Interviewer: The target is a cyanobacterial rhodanese-like domain protein: MQSTSKPCCVNISPKEFLNLPNRPILIDVRMEIEYKTFRAPNARLVGMTDVLLGLRSKESRKNRWPQWLQDLTKKRDTPVAIICLAGQRSYLVGEQLAKAGFKEVYNIQGGMMEWCRLGLDVEKGEADAINAVVAAA

The starting nanobody, numbered sequentially along its chain, is: EVQLVESGGGLVQTGGSLRLSCTASGSITSLDFQGWYRQVPGTQYELVAGITSGGETYYEDSVKGRFTISRDNAKNTLYLQMNSLKPEDTGMYYCAGVQLSLLEYSWGQGTQVTVSS

Predicted structure:
């Protein structure tokens, strides 16, 4: 069920996420060691603390958010999805993003644990922290 | 598939120590990452300490200097030495491991750690 009521984070499964016609930008809020070990394809690491502190002020945001995420504050209709290990941290982050005015926010229910149980593809290793691959998403 | 079994939890007074063990069994080719997670009921899982196959380690800030993660590859056993325990360390501790060659994320049943004042 799609929700348009304000403000909420909508739980979706990994398969539902992959089937979205306008696939959201996927934000991984885990720790860097977890992310580098393995992650969902095209996931972008922004740790939970960095996301939350960047919501507190423009100054914190400038220091903690990658430029592509800062740019989304001017395009808050852009769909975003949040993933963590089991879906709990990412739901908290998603709720805070929705309260901050992001209009279409999803939580990947079950997180990377469910992703792996479903046998879905993963990426490994270092990620390009400066790569603005928004167009590739 | 890999099965993970935790042990070593219990009730301990503030300032005490515990050593958690996590023994892996089953079809093991490699564990690319292993970690200890904890959860206080009604809260999120937290990564407390982690270790990669290459030996890189991670510790949550609140446990640095008090907890030590280590691995005995001959016994397929992951350890968490917990010293100077505090009431806020109370929770259910889980070990987890990832075997990427099989796309397998394994999670143990948990062992309770309770630290009383």
């Amino acid at each position: 069920m799609q929700s348009t009521s304000k403000p909420c984070c909508v739980n979706i499964s990994p398969k539902e996420f992959l089937n979205l016609p306008n696939r959201p930008i996927l934000i991984d809020v885990r720790m860097e060691i977890e992310y580098k070990t393995f992650r969902a394809p095209n996931a972008r690491l922004v740790g939970m603390t960095d996301v939350l502190l960047g919501l507190r002020s423009k100054e914190s945001r400038k220091n903690r958010w990658p430029q592509w995420l800062q740019d989304l504050t001017k395009k808050r209709d852009t769909p975003v999805a949040i993933i963590c290990l089991a879906g709990q941290r990412s739901y908290l982050v998603g709720e805070q993003l929705a309260k901050a005015g992001f209009k279409e926010v999803y939580n990947i229910q079950g997180g990377m644990m469910e992703w792996c149980r479903l046998g879905l593809d993963v990426e490994k290793g270092e990620a390009d922290a400066i790569n603005a691959v928004v167009a590739a998403a | 598939e890999v099965q993970l079994v935790e042990s070593g939890g219990g009730l301990v007074q503030t300032g005490g120590s515990l050593r958690l063990s996590c023994t892996a069994s089953g079809s093991i080719t490699s564990l690319d990452f292993q970690g200890w997670y904890r959860q206080v009921p009604g809260t999120q899982y937290e990564l407390v300490a982690g270790i990669t196959s290459g030996g890189e380690t991670y510790y949550e800030d609140s446990v640095k200097g008090r907890f030590t993660i280590s691995r005995d590859n001959a016994k397929n056993t992951l350890y968490l030495q917990m010293n100077s325990l505090k009431p806020e360390d109370t929770g259910m501790y889980y070990c987890a491991g990832v075997q990427l060659s099989l796309l397998e994320y394994s999670w143990g049943q948990g062992t309770q750690v309770t630290v009383s004042s």

How does it sit?

Designer: Its CDR1 residue F33 and CDR2 residues T52 and Y58 gather around target I33. In CDR3, V98, L100 and Y105 lean on target F38, and L103 touches target G119. The framework joins in, with Y37 hydrogen-bonding to target E34. All structures and binding changes here are computed predictions, not observations.

Interviewer: How would Y105I fare against the start?

Designer: Likely worse, so it is dropped. The tyrosine rests on target F38 and L85, while isoleucine yields no reliable pose. Its branching near the backbone may fit poorly here.

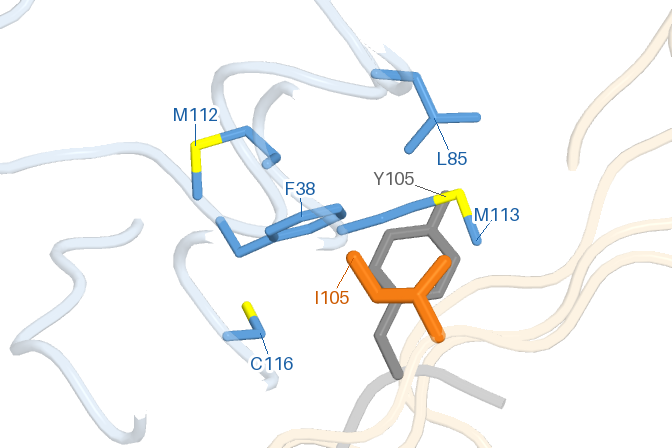
Y105I beside target F38 and L85, with the old side chain gray, the new one orange and target residues blue. Dashes in these pictures mark polar contacts in a single prediction; some don't hold up in repeat predictions, and the text doesn't count them.

Interviewer: Would L103K with Y105F give me a better binder?

Designer: Yes, by prediction, and this becomes the working design. Lysine trades contact with target G119 for a salt bridge to D121. Phenylalanine, lacking tyrosine's hydroxyl, keeps target F38 and L85 and adds M113 and C116. Binder D32 also pairs with target K124. This variant alone can't divide the credit.

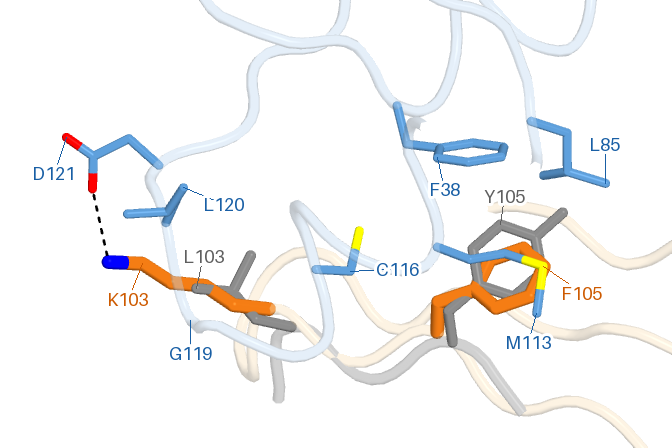
L103K and Y105F with target F38, L85, M113, C116 and D121.

Interviewer: Could F33V with K103W cost some grip?

Designer: Yes, the predicted grip loosens sharply, and no dependable pose emerges. The pair removes a ring lying on target I33, T37 and F38, and the charge facing D121. Either loss could matter.

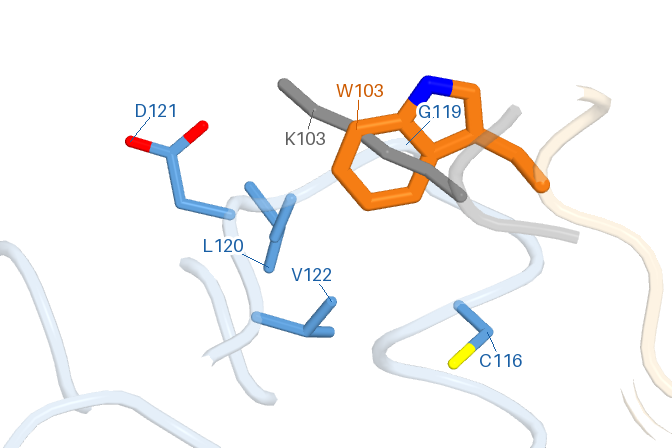
K103W near target G119, L120 and D121.

Interviewer: How would L100R with F105G compare?

Designer: Likely far worse, with the placement uncertain. Arginine puts positive charge where leucine touches target V122 and K124, and glycine strips away the ring against target F38 and M113. Both are plausible culprits.

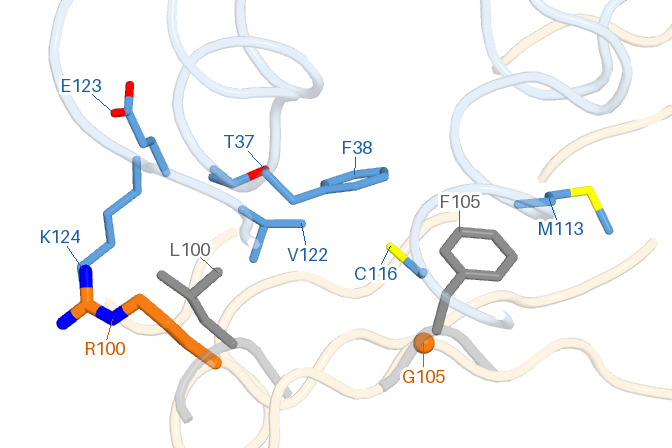
L100R and F105G, overlaid on the earlier design's pose, near target F38, M113, V122 and K124.

Interviewer: Would Y58H improve the binder?

Designer: No, it is predicted to be equivalent, so tyrosine stays. In CDR2, histidine keeps target I33 but lets go of M31, suggesting that contact is dispensable.

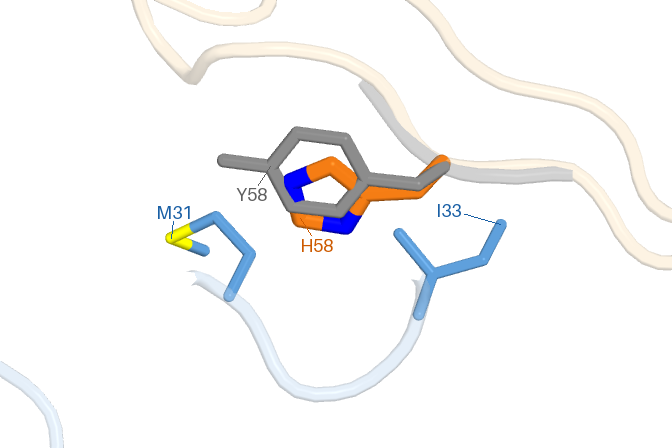
Y58H beside target M31 and I33.

Interviewer: Could F33G with L100I weaken the hold?

Designer: Yes, greatly, in the model, which finds no convincing pose. Glycine removes the side chain covering target I33, T37 and F38, while isoleucine reshapes the one by V122 and K124. Their effects can't be separated.

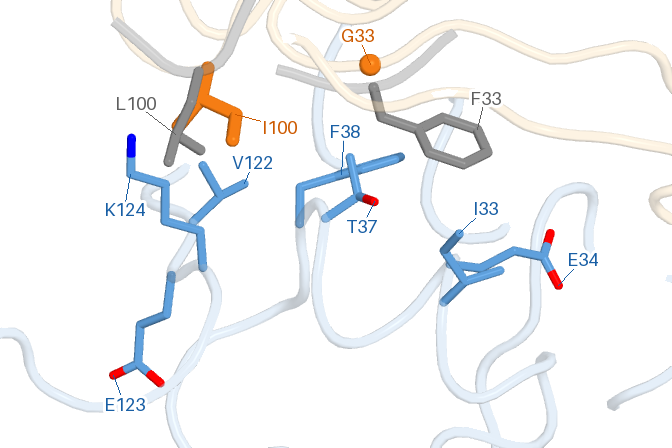
F33G and L100I near target I33, T37, F38, V122 and K124.

Interviewer: How would K103M fare?

Designer: Likely worse. Methionine is long but neutral, touching target G119 without bridging to D121. Binder D32 also loses its pairing with target K124. This suggests lysine's charge contributes to the earlier gain.

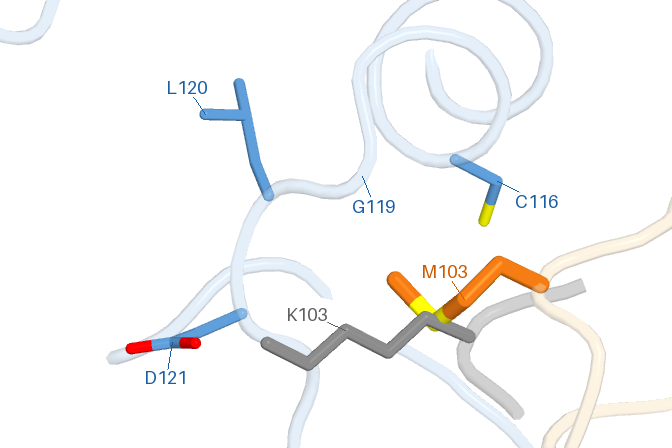
K103M near target G119 and D121.

Interviewer: Would F105L make a better binder?

Designer: No, a comparable one is expected, and phenylalanine stays. Leucine loses target L85 but keeps F38, M113 and C116. A well-shaped hydrophobic side chain seems sufficient, even without a ring.

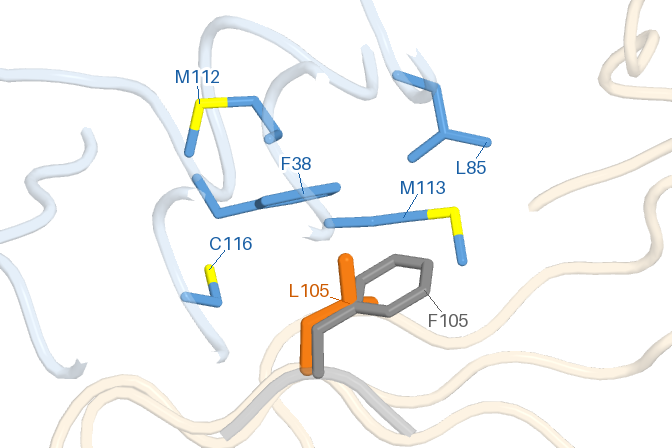
F105L among target F38, L85, M113 and C116.

Interviewer: Could T52S with V98G loosen the grip?

Designer: Yes, a large loss is predicted, without a trustworthy pose. Serine lacks threonine's methyl beside target I33 and T37, and glycine gives up valine's contact with F38. Both trim nonpolar surface, so neither takes the blame alone.

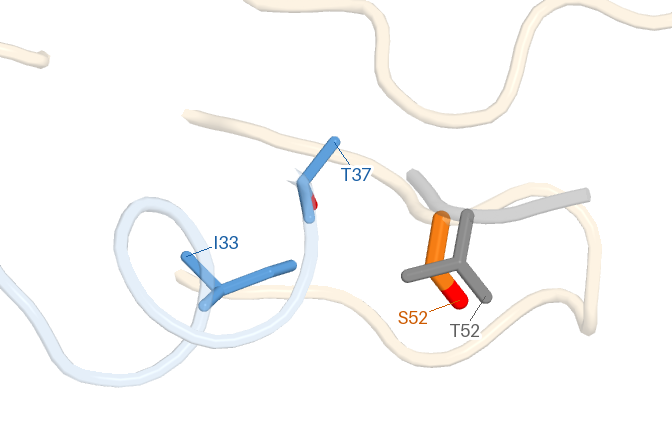
T52S beside target I33 and T37.

Interviewer: How would F33L compare with the working design?

Designer: Likely worse. Leucine still meets target I33 and T37 but no longer F38, and binder L47 slips off target M31. The ring's reach appears useful in this setting.

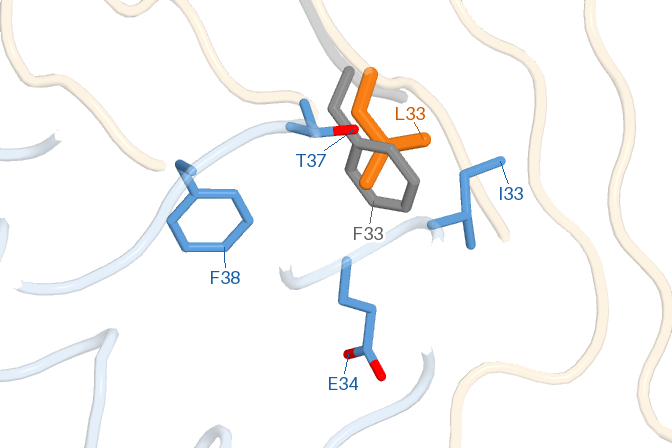
F33L near target I33, T37 and F38.

Interviewer: Would K103E give a better binder?

Designer: No, the prediction is a weaker one, with no settled pose. Glutamate replaces the partner of target D121 with a like charge, which probably repels it.

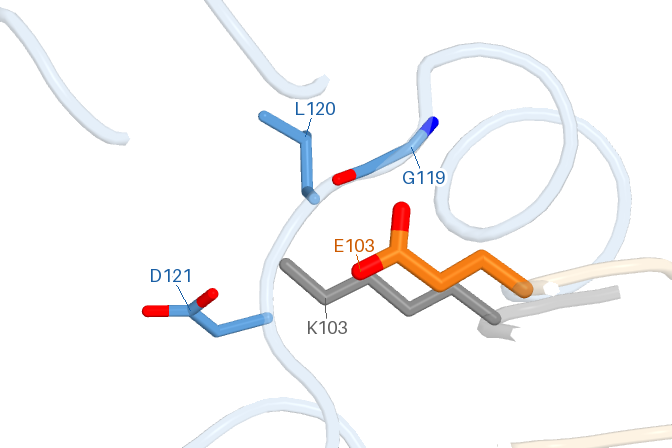
K103E near target G119, L120 and D121.

Interviewer: Could T52Q cost some grip?

Designer: Yes, the modelled grip loosens. Glutamine keeps target I33 and hydrogen-bonds to T37, but binder F33 loses target F38 and binder L100 loses target V122. The longer side chain may disturb more packing than its bond repays.

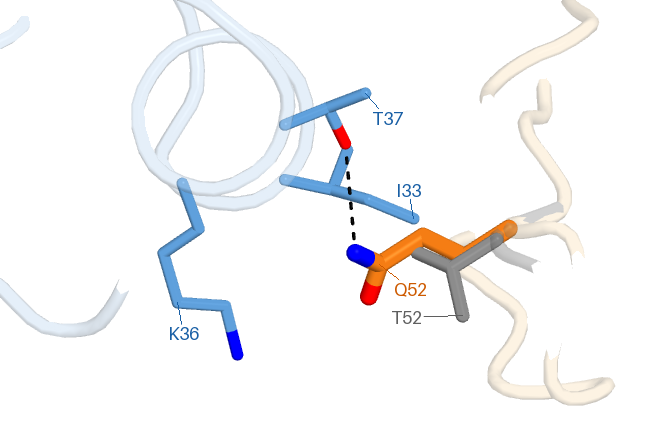
T52Q beside target I33, K36 and T37.

Interviewer: How would V98F fare?

Designer: Likely far better, and it joins the working design. Valine reaches only target F38, whereas phenylalanine also spans C116 and V122. The ring probably fills hydrophobic space that valine leaves open.

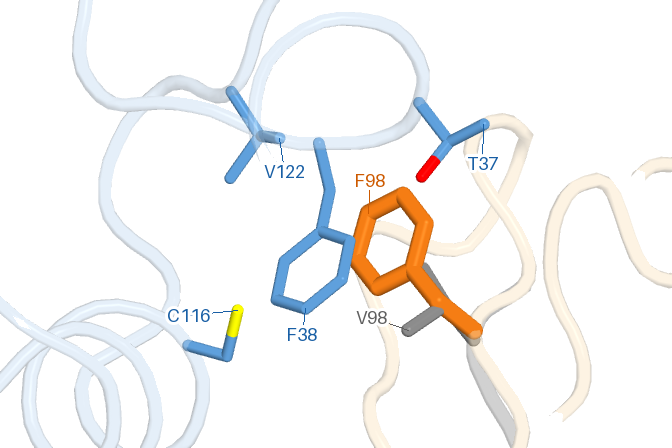
V98F among target F38, C116 and V122.

Interviewer: Would Y58Q improve on that?

Designer: Yes, stronger binding is predicted, so it is carried forward. Glutamine preserves the contacts with target M31 and I33 and adds a hydrogen bond to the I33 backbone. Neither tyrosine nor histidine makes that bond, which may explain the gain.

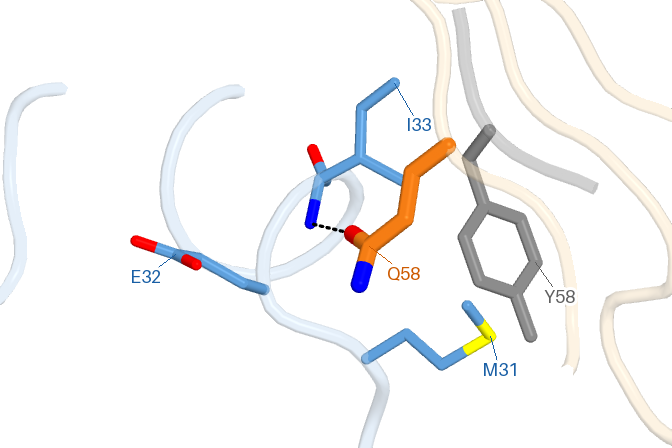
Y58Q beside target M31, E32 and I33.

Interviewer: Could L31F weaken the hold?

Designer: No, the computed grip is about the same, and leucine stays. Neither side chain at this CDR1 position steadily touches the target, and contacts elsewhere shift with no apparent net benefit.

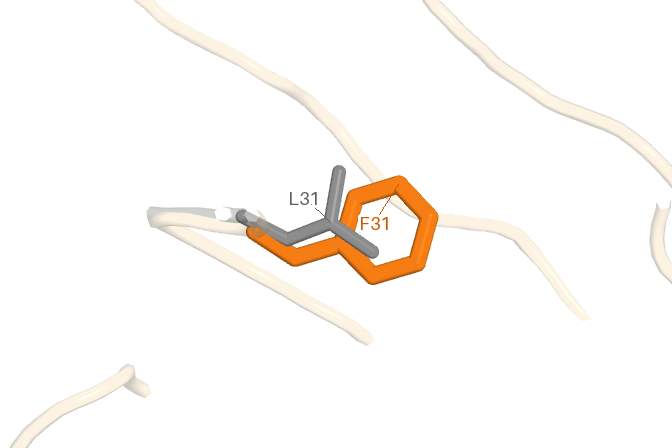
L31F, with no target residue close enough to be drawn.

Interviewer: How would F33L fare in the present working design?

Designer: Likely on par, though phenylalanine is retained. Leucine again loses target F38, keeping I33, E34 and T37. Binder K103 gains contacts with target C116 and V122, while others fade. Perhaps binder F98 and Q58 now cushion the loss, but the contacts don't settle it.

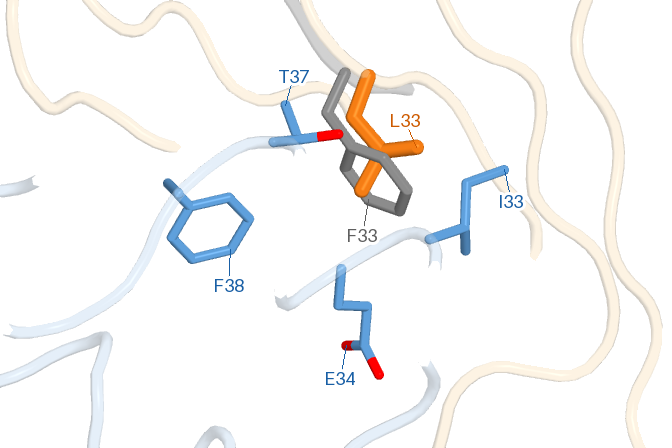
F33L near target I33, E34, T37 and F38.

Interviewer: Would Q58K with F105E give a better binder?

Designer: No, a much poorer one is predicted, with no credible pose. Lysine replaces the amide bonded to the backbone of target I33, and glutamate puts charge against hydrophobic F38, L85 and M113. Burying charge is usually costly, but neither change is isolated.

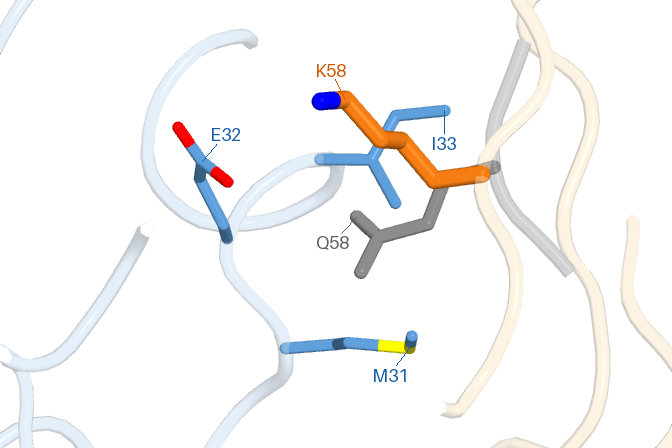
Q58K beside target M31, E32 and I33.

Interviewer: Could K103W on its own cost some grip?

Designer: Yes, the predicted grip loosens severely. Lysine bridges to target D121, hydrogen-bonds to the G119 backbone and rests against G119 and L120. Tryptophan only lies against G119, and binder F98 loses target V122. Bulk appears a poor substitute for charge.

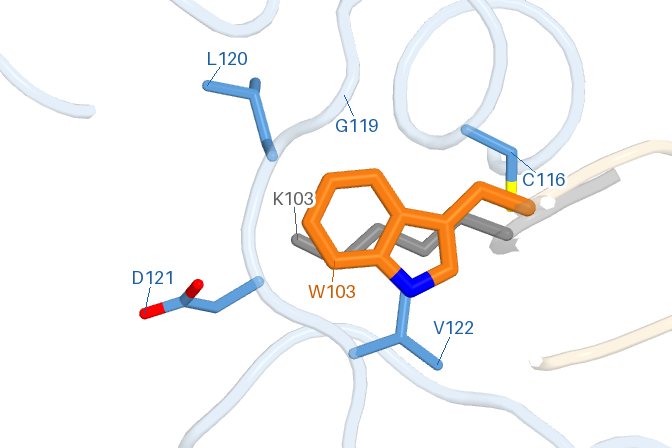
K103W near target G119, L120, D121 and V122.

Interviewer: Which design comes out best overall?

Designer: The one carrying Y58Q, V98F, L103K and Y105F. It has a confidently modelled interface and is predicted to bind far better than the start.

Its sequence is: EVQLVESGGGLVQTGGSLRLSCTASGSITSLDFQGWYRQVPGTQYELVAGITSGGETQYEDSVKGRFTISRDNAKNTLYLQMNSLKPEDTGMYYCAGFQLSLKEFSWGQGTQVTVSS

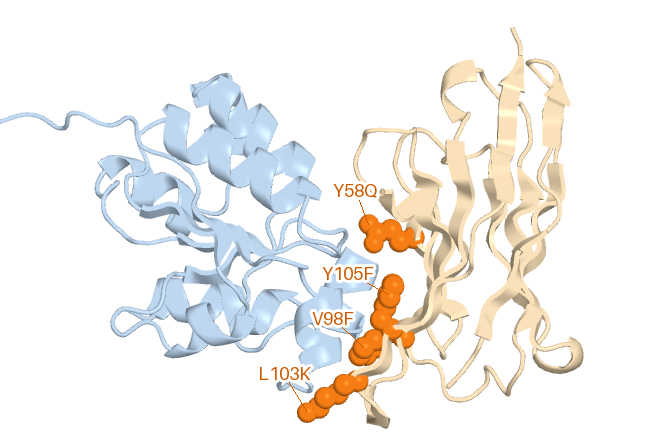
The final complex, with the target pale blue, the binder pale orange and side chains that differ from the start as orange spheres.

Interviewer: What does this target want from a binder?

Designer: The predictions favor hydrophobic cover around target F38. That means phenylalanine at binder 98, reaching target C116 and V122, and phenylalanine or leucine at binder 105, toward target M113. They favor lysine at binder 103, facing target D121. Around target I33, they favor glutamine at binder 58 for its backbone bond, compact threonine at 52 and phenylalanine at 33, where leucine is tolerated only in the later design.

They count against methionine, glutamate or tryptophan at binder 103, isoleucine at 105 and glutamine at 52. Glycine or charge at the hydrophobic contacts also looks risky, though that evidence comes only from paired changes.